The target is protein-glutamate methylesterase from Bacteroidota: MKNKYIVALGASAGGLAALSEFFENTLPDGVSYVITTHLYAHQKSRLTEMIQKHSAIDVCTVENNMQIKSNIVYVMPENKTMTIDEGNLILTDRDLSVKVNNAIDMFFVSLAEDTLFRKIAIIFSGMGKDGTKGVKALAKAGAYIIAQTPDTAGEESMPESVIAAGYINAILDPKYMPQAIIDIMTTNESL

The starting binder is a nanobody, numbered sequentially along its chain: QVQLVETGGGLVQPGGSLKLSCAASGSTSSIYLSGWYRQAPGKQRELVATMTSRGSTYSEDSVKGRFTISRDNAKNTVYLQMNSLKPEDTAVYYCNAIPKSRSSGAYWGQGTQVTVSS

Backbone model:
């Protein structure tokens, strides 16, 4: 039986360009991709359509209690909090009274408790530091952590925050991340 | 390729100070993140402090205000100044370096022992 992989992708301002570069390159089979993001303004499905244009992998917007499958890209809907439990993506309404959107941290922390999947986490362009706490939790749970090279990010602060926190395994331009995932999986399967 | 060598560990009394050095050689211009980690016997390795090539720094709460990371670019050396040392700071201290690259992993030094004991 092959190991099952989740690649958790966190993105915010400037992140669409980075995600597009990521998905336009060859990606391995056997991986579930989960995108958490603050990119939405007014239309939930628009990000899904934009990513699908650059992806050979089917892209869908998450619905509550959706069981993840390999070779699908799952996009978190706007105004929700998302967690994962036993391979199911769980949505709850976001508490809009909370000023700071911690959507990336909340998903990453829930994923750190998972025992079903090998985990790779990637932080792309964004403002603020959402994702840094989640990356810390994932790293302690054995996940491989990649940050977008800040020089390539439209908004550098989010990847810089993750890098500075020191729980990082690699700093890569988005176009090189797919090959890194292939290399990680090849190394693990050879052990 | 980057090689890292730690020096400066030793035995010190509580309240004392040490300065650790991490000398880097090889392809040092690609290094983006430099860090100090420590591992006490029977425990997992934990982060102590980091510095990016842009000069951003981070320190864990347990050492904040007592430990300072710095570097000398001319010598390709990263330092950890440790003040007000406590017995719980006793550990092997490792430096690491993470480059910007197309395929990467961290480079690690061999470690240097710090023992804080009266």
């Amino acid at each position: 039986m092959k190991n099952k992989y989740i690649v958790a992708l966190g993105a915010s301002a400037g992140g669409l360009a980075a995600l597009s570069e990521f998905f336009e390159n060859t990606l391995p089979d056997g991986v579930s991709y989960v995108i958490t993001t603050h990119l939405y303004a007014h239309q939930k499905s628009r990000l899904t359509e934009m990513i699908q244009k650059h992806s050979a992998i089917d892209v869908c917007t998450v619905e509550n209690n959706m069981q993840i499958k390999s070779n699908i890209v799952y996009v978190m809907p706007e105004n929700k909090t998302m967690t994962i439990d036993e391979g199911n993506l769980i949505l709850t309404d976001r508490d809009l009274s909370v000023k700071v959107n911690n959507a990336i941290d909340m998903f990453f922390v829930s994923l750190a408790e998972d025992t079903l999947f090998r985990k790779i986490a990637i932080i792309f362009s964004g403002m603020g530091k959402d994702g840094t706490k989640g990356v810390k939790a994932l790293a302690k749970a054995g996940a491989y952590i990649i940050a977008q090279t800040p020089d390539t990010a439209g908004e550098e602060s989010m990847p810089e925050s993750v890098i500075a926190a020191g729980y990082i395994n690699a700093i890569l331009d988005p176009k090189y991340m797919p090959q890194a995932i292939i290399d990680i999986m090849t190394t693990n399967e050879s052990l | 390729q980057v090689q890292l060598v730690e020096t400066g560990g030793g035995l010190v009394q509580p309240g004392g100070s040490l300065k650790l050095s991490c000398a880097a050689s090889g392809s040092t211009s690609s290094i983006y993140l430099s860090g100090w980690y420590r591992q006490a016997p029977g425990k997992q390795r934990e982060l102590v402090a980091t510095m990016t090539s842009r000069g951003s720094t981070y320190s864990e709460d347990s050492v904040k205000g007592r430990f300072t990371i710095s570097r000398d670019n001319a010598k390709n050396t990263v330092y950890l100044q440790m003040n007000s040392l406590k017995p719980e700071d006793t550990a092997v201290y490792y430096c690491n370096a993470i480059p910007k690259s197309r395929s990467s992993g961290a480079y690690w030094g061999q470690g240097t022992q710090v023992t804080v004991s009266s």

Every structure here is a computer model, and every effect on binding is predicted from those models rather than measured.

## Design 1: Two tyrosines

We begin with Y32F+Y58I, and the predicted outcome is a steep decline in binding from our baseline, the starting nanobody. In CDR1, Tyr32 rests against the target's Pro150, Ile163 and Ile171 and hydrogen-bonds to Glu160. In CDR2, Tyr58 covers the target's Ala165. The variant cannot be placed reliably. Phenylalanine lacks the hydroxyl for that hydrogen bond, which may matter, but either mutation could be responsible.

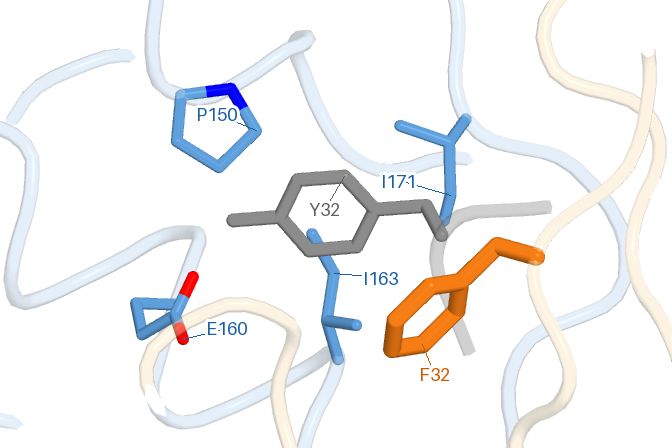
Y32F overlaid on the baseline pose, with the old side chain gray, the new one orange, and target residues Pro150, Glu160, Ile163 and Ile171 blue. Throughout, dashed lines are the polar contacts of just the one model drawn; the description keeps to bonds found in a majority of the models.

## Design 2: Asparagines in CDR2

In silico, the affinity of R54N+S56N falls far below the baseline. The binder's Arg54 forms salt bridges with the target's Asp151 and Glu156, while Ser56 hydrogen-bonds to target Glu160. No clear binding arrangement emerges, plausibly because neutral asparagine cannot offset this acidic patch as arginine does.

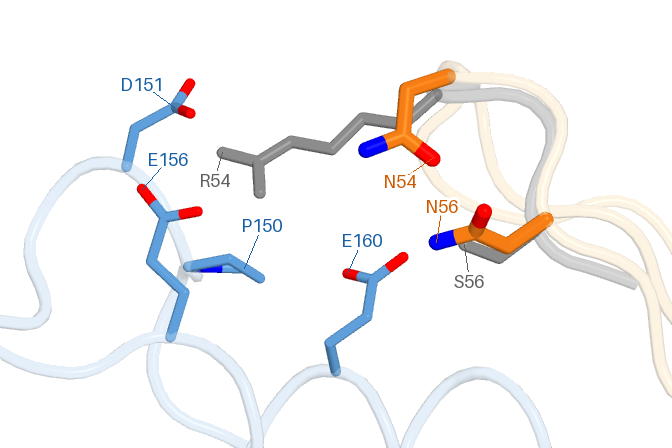
R54N+S56N overlaid on the baseline pose, near target Asp151, Glu156 and Glu160.

## Design 3: Two arginines

When T50R+S104R is introduced, the modelled complex is much weaker. In CDR2, Thr50 hydrogen-bonds to the backbone of target Ala164, while Ser104 in CDR3 only grazes the target. The new contacts are uncertain, but a long arginine may not fit where threonine sits so close.

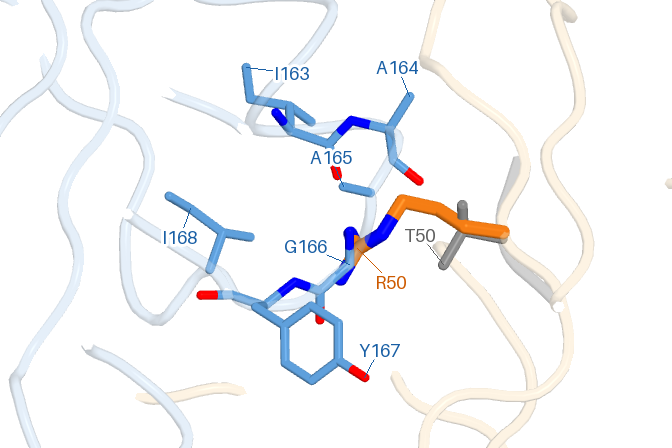
T50R overlaid on the baseline pose, beside target residues Ile163 through Ile168.

## Design 4: Position 58 alone

With Y58R, the computed complex seems far more loosely bound. We have no dependable structure, but this time the mutation is isolated. The target's small, nonpolar Ala165 presumably suits an aromatic ring better than a flexible, charged chain.

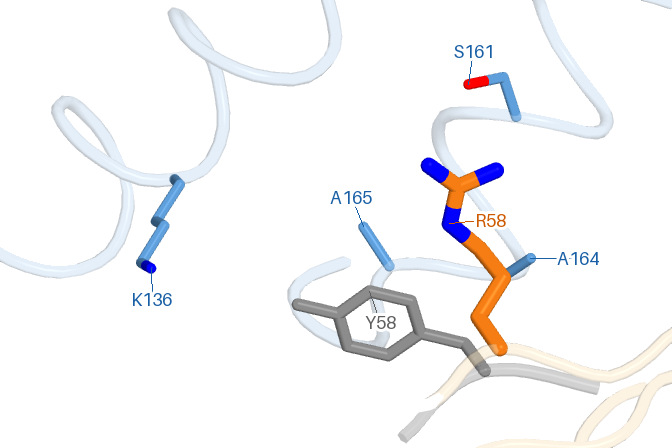
Y58R with target Lys136, Ser161, Ala164 and Ala165.

## Design 5: Positions 54 and 102

Set against the baseline, R54Y+R102K is predicted to be a weaker binder. Tyrosine cannot reproduce the salt bridges of binder Arg54, a likely cost. In CDR3, Arg102 lies against target Tyr176 and hydrogen-bonds to it. Without a trustworthy pose, we cannot say what lysine does there.

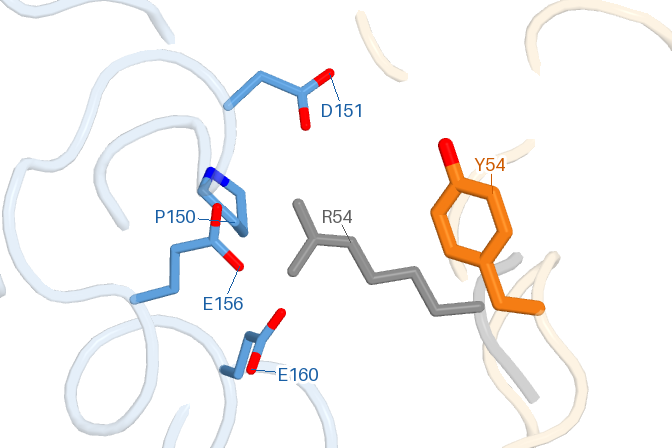
R54Y with target Pro150, Asp151, Glu156 and Glu160.

## Design 6: Positions 58 and 100

Next comes Y58L+K100R, and predicted binding declines sharply. In CDR3, Lys100 touches target Thr149 and forms a salt bridge with Asp151. The variant's placement is unresolved. Since arginine keeps the charge, suspicion falls on losing the ring at binder position 58.

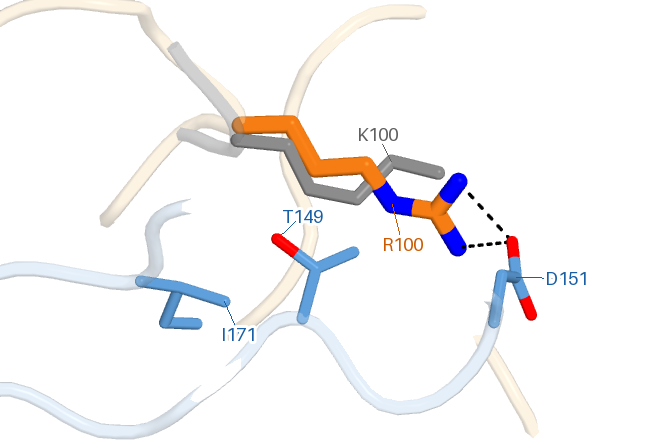
K100R with target Thr149, Asp151 and Ile171.

## Design 7: Neighbours in CDR3

The computed affinity of K100Y+S101G improves over the baseline. The binder's Tyr100 gives up the salt bridge and settles against target Thr149 and Ile171. Where Ser101 only brushed the surface, Gly101 makes backbone-to-backbone hydrogen bonds with target Ile171 and Asp173. Elsewhere, binder Ser56 loses its bond to target Glu160.

Glycine's flexibility may let the loop line up with the target's strand, although we cannot divide the credit between the mutations. Both go into the new baseline.

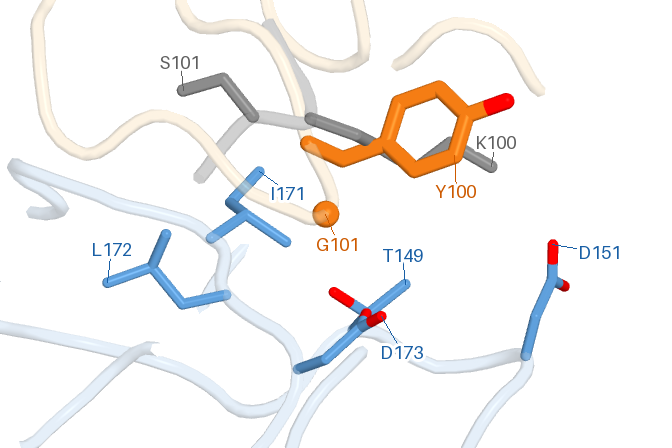
K100Y+S101G with target Thr149, Asp151, Ile171 and Asp173.

## Design 8: A ring at 101

When G101Y is introduced, the predicted complex is much weaker. The binder's Tyr101 keeps the backbone bond to target Ile171, but merely leans on Asp173. In CDR2, Thr52 and Ser56 gain contacts with target Glu160, apparently too little to compensate. This suggests that glycine itself matters.

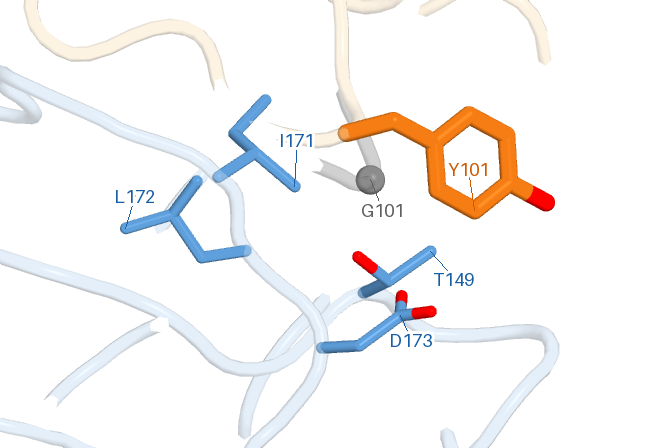
G101Y with target Thr149, Ile171, Leu172 and Asp173.

## Design 9: Positions 32 and 98

With Y32L+I98T, the modelled complex seems far looser. The binder's Ile98, in CDR3, lies along target residues Ile168 through Ile171, and binder Tyr32 also reaches Ile171. No convincing pose is found. Smaller side chains probably cover this hydrophobic patch poorly, and leucine cannot hydrogen-bond to target Glu160.

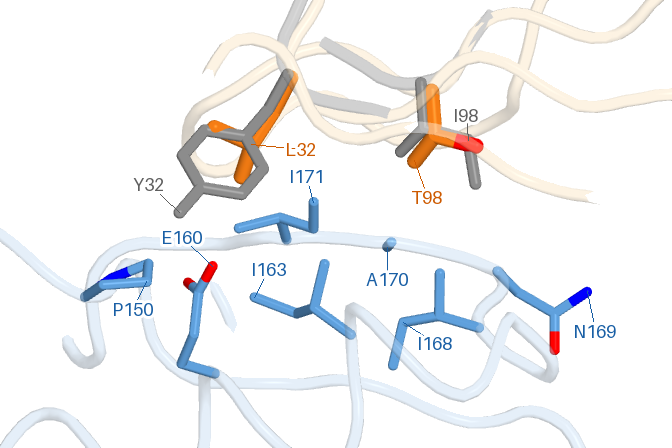
Y32L+I98T overlaid on the baseline pose, near target Pro150, Glu160, Ile163, Ile168 and Ile171.

## Design 10: Positions 32 and 54

Compared with the baseline, Y32T+R54Y is expected to bind far more weakly. Both original residues engage target Glu160, and the arginine also pairs with target Asp151 and Glu156. The new geometry is uncertain, but losing a ring at one site and a charge at the other plausibly undermines the hold on these helices.

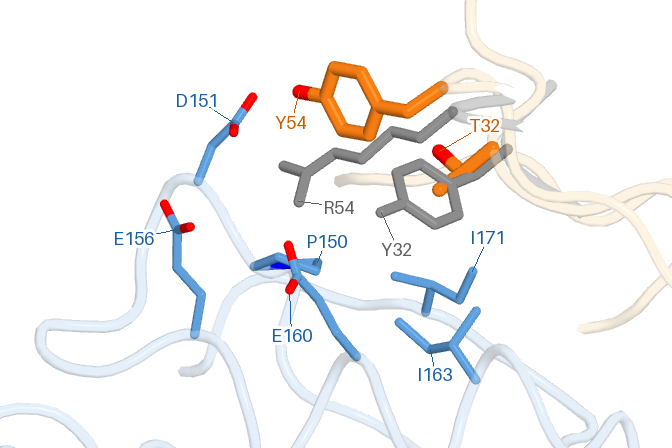
Y32T+R54Y with target Asp151, Glu156, Glu160 and Ile163.

## Design 11: Positions 53 and 102

Now the binder receives S53V+R102K, and the predicted outcome is a large improvement. Position 53, in CDR2, makes no lasting target contact as either serine or valine. The binder's Lys102 stays against target Tyr176 without arginine's hydrogen bond, and binder Tyr32 gains packing against target Glu160. These modest shifts do not explain so large a gain. Both mutations are carried forward.

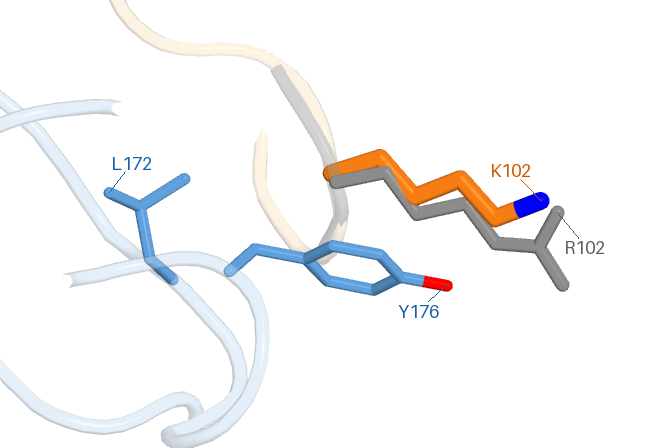
R102K with target Leu172 and Tyr176.

## Design 12: The CDR3 proline

In silico, P99T improves affinity over the baseline. Proline and threonine alike only skim target Ile171, so look further along the loop. The binder's Ser104 now nestles against target Ala170 and Ile171 and hydrogen-bonds to the latter's backbone, while binder Gly101 loses a backbone bond to target Thr149. Removing proline's constraint may let CDR3 settle differently. This becomes our baseline.

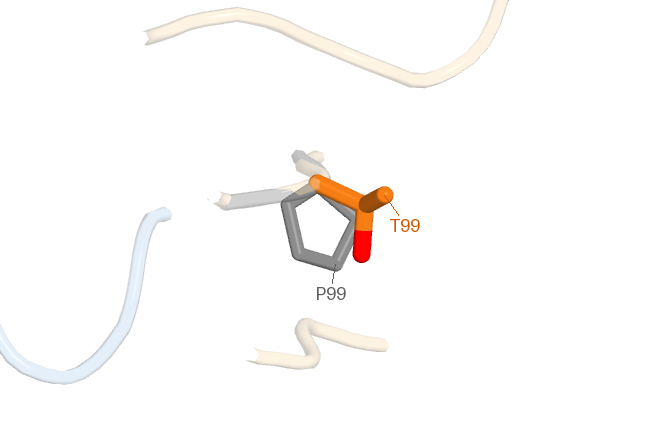
P99T, with no target residue near enough to be drawn.

## Design 13: Two aspartates

When Y100D+S104D is introduced, the computed complex is far weaker. The binder's Tyr100 covers target Thr149 and Ile171, and its Ser104 fits against target Ala170 through Leu172. We get no reliable pose. Burying charges on this largely nonpolar surface is probably costly, especially with acidic target residues nearby.

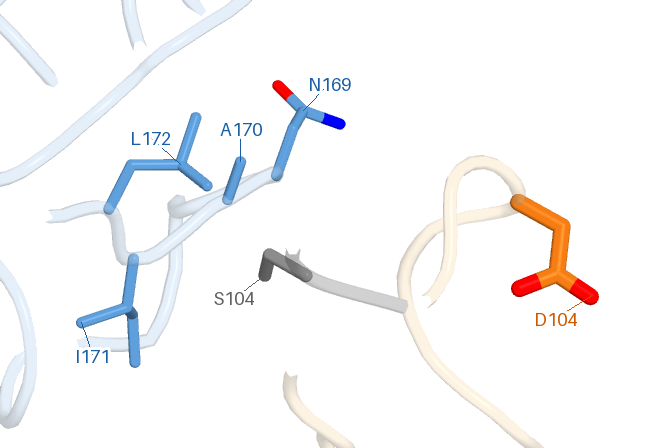
S104D overlaid on the baseline pose, beside target Asn169 through Leu172.

## Design 14: A ring at 52

With T52F, the predicted complex seems much more loosely bound. In CDR2, Thr52 hydrogen-bonds to target Glu160 and sits against Ala164. The variant has no well-defined placement. Phenylalanine removes the hydroxyl and may be too bulky beside this helix.

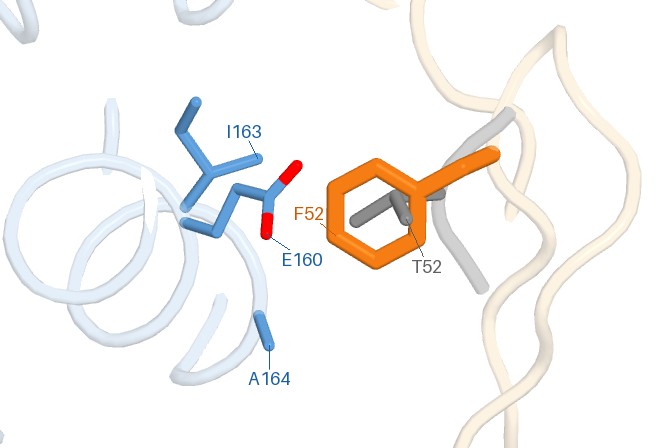
T52F with target Glu160, Ile163 and Ala164.

## Design 15: Positions 58 and 102

Set against the baseline, Y58F+K102R is predicted to be a roughly equivalent binder. Its Phe58 still covers target Ala165, and its Arg102 still meets target Tyr176. Recall that every design without a ring at 58 fared badly: the ring appears to matter more than the hydroxyl. Restoring arginine without evident cost also cautions against crediting lysine alone in design 11. The baseline stays.

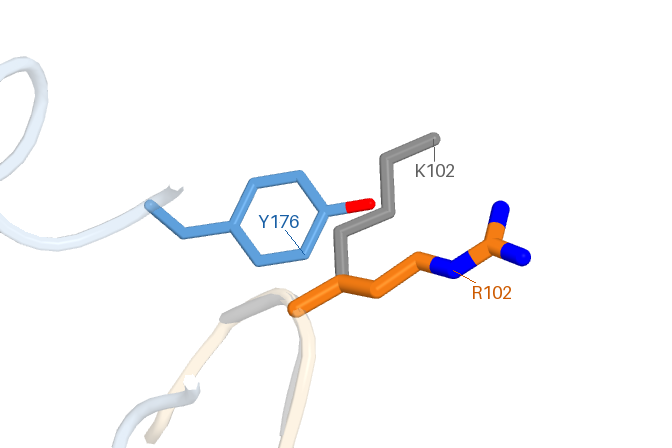
K102R beside target Tyr176.

## Design 16: Positions 101 and 102

The binder next takes G101H+K102Y, and predicted binding drops steeply. Its His101 keeps both backbone bonds and adds packing and a hydrogen bond with target Asp173, while its Tyr102 remains against target Tyr176. The contacts do not account for the loss. Together with G101Y, the result hints that a bulky residue at 101 strains the loop, though Tyr102 may contribute.

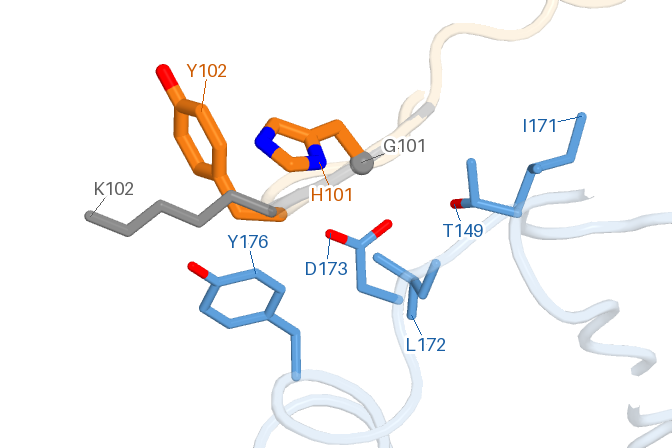
G101H+K102Y with target Ile171, Asp173 and Tyr176.

## Design 17: Positions 100 and 102

The modelled affinity of Y100F+K102N is about on par with the baseline. The binder's Phe100 retains contact with target Thr149 and Ile171, as its Asn102 does with target Tyr176. Neither the hydroxyl at 100 nor the charge at 102 seems essential. The baseline is unchanged.

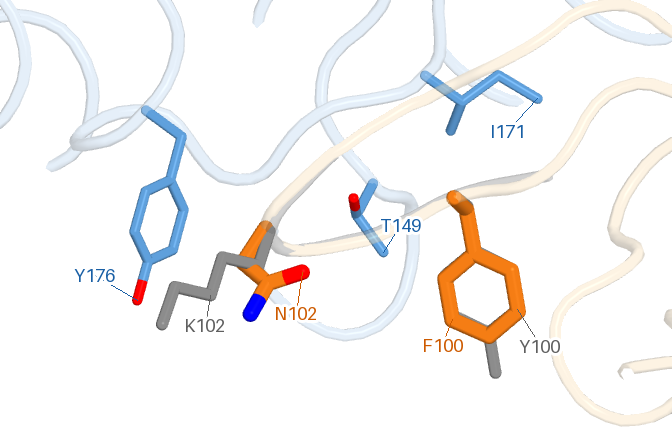
Y100F+K102N with target Thr149, Ile171 and Tyr176.

## What this target wants

The best overall is design 12, carrying S53V+P99T+K100Y+S101G+R102K and predicted to bind far better than the start, with a confidently modelled interface: QVQLVETGGGLVQPGGSLKLSCAASGSTSSIYLSGWYRQAPGKQRELVATMTVRGSTYSEDSVKGRFTISRDNAKNTVYLQMNSLKPEDTAVYYCNAITYGKSSGAYWGQGTQVTVSS

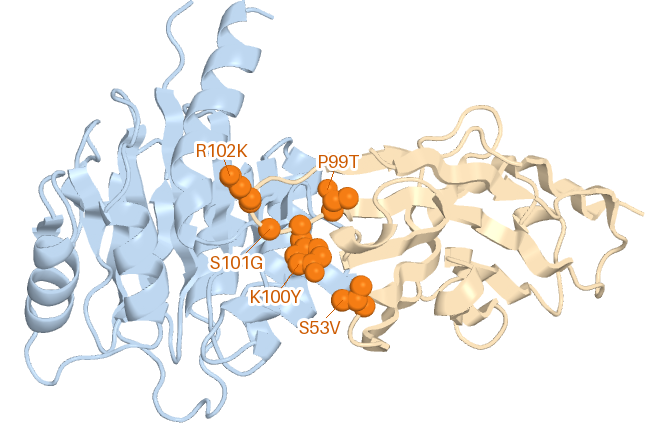
The final complex, with the target pale blue, the binder pale orange and the mutated side chains as orange spheres.

Facing the target's acidic helices, the predictions favor a binder with arginine at 54 and small hydrogen-bonding residues at 50, 52 and 56. They favor Tyr32 and Ile98 over the hydrophobic patch, and an aromatic ring at 58. The binder's Leu33 and framework residues Tyr37, Leu47 and Glu60 also make contact, but remain untested.

Along the target's strand, the predictions favor a CDR3 with threonine rather than proline at 99, an aromatic ring at 100, glycine at 101 for backbone pairing, and a small serine at 104. Position 102 accepts lysine, arginine or asparagine, and Val53 is worth keeping although its role is unexplained.

They argue against bulk at binder positions 50, 52 and 101, aspartates at 100 and 104, and giving up Tyr32, Arg54 or the ring at 58. Of these warnings, those for 52, 58 and 101 rest on single mutations, while the others are inferred from pairs.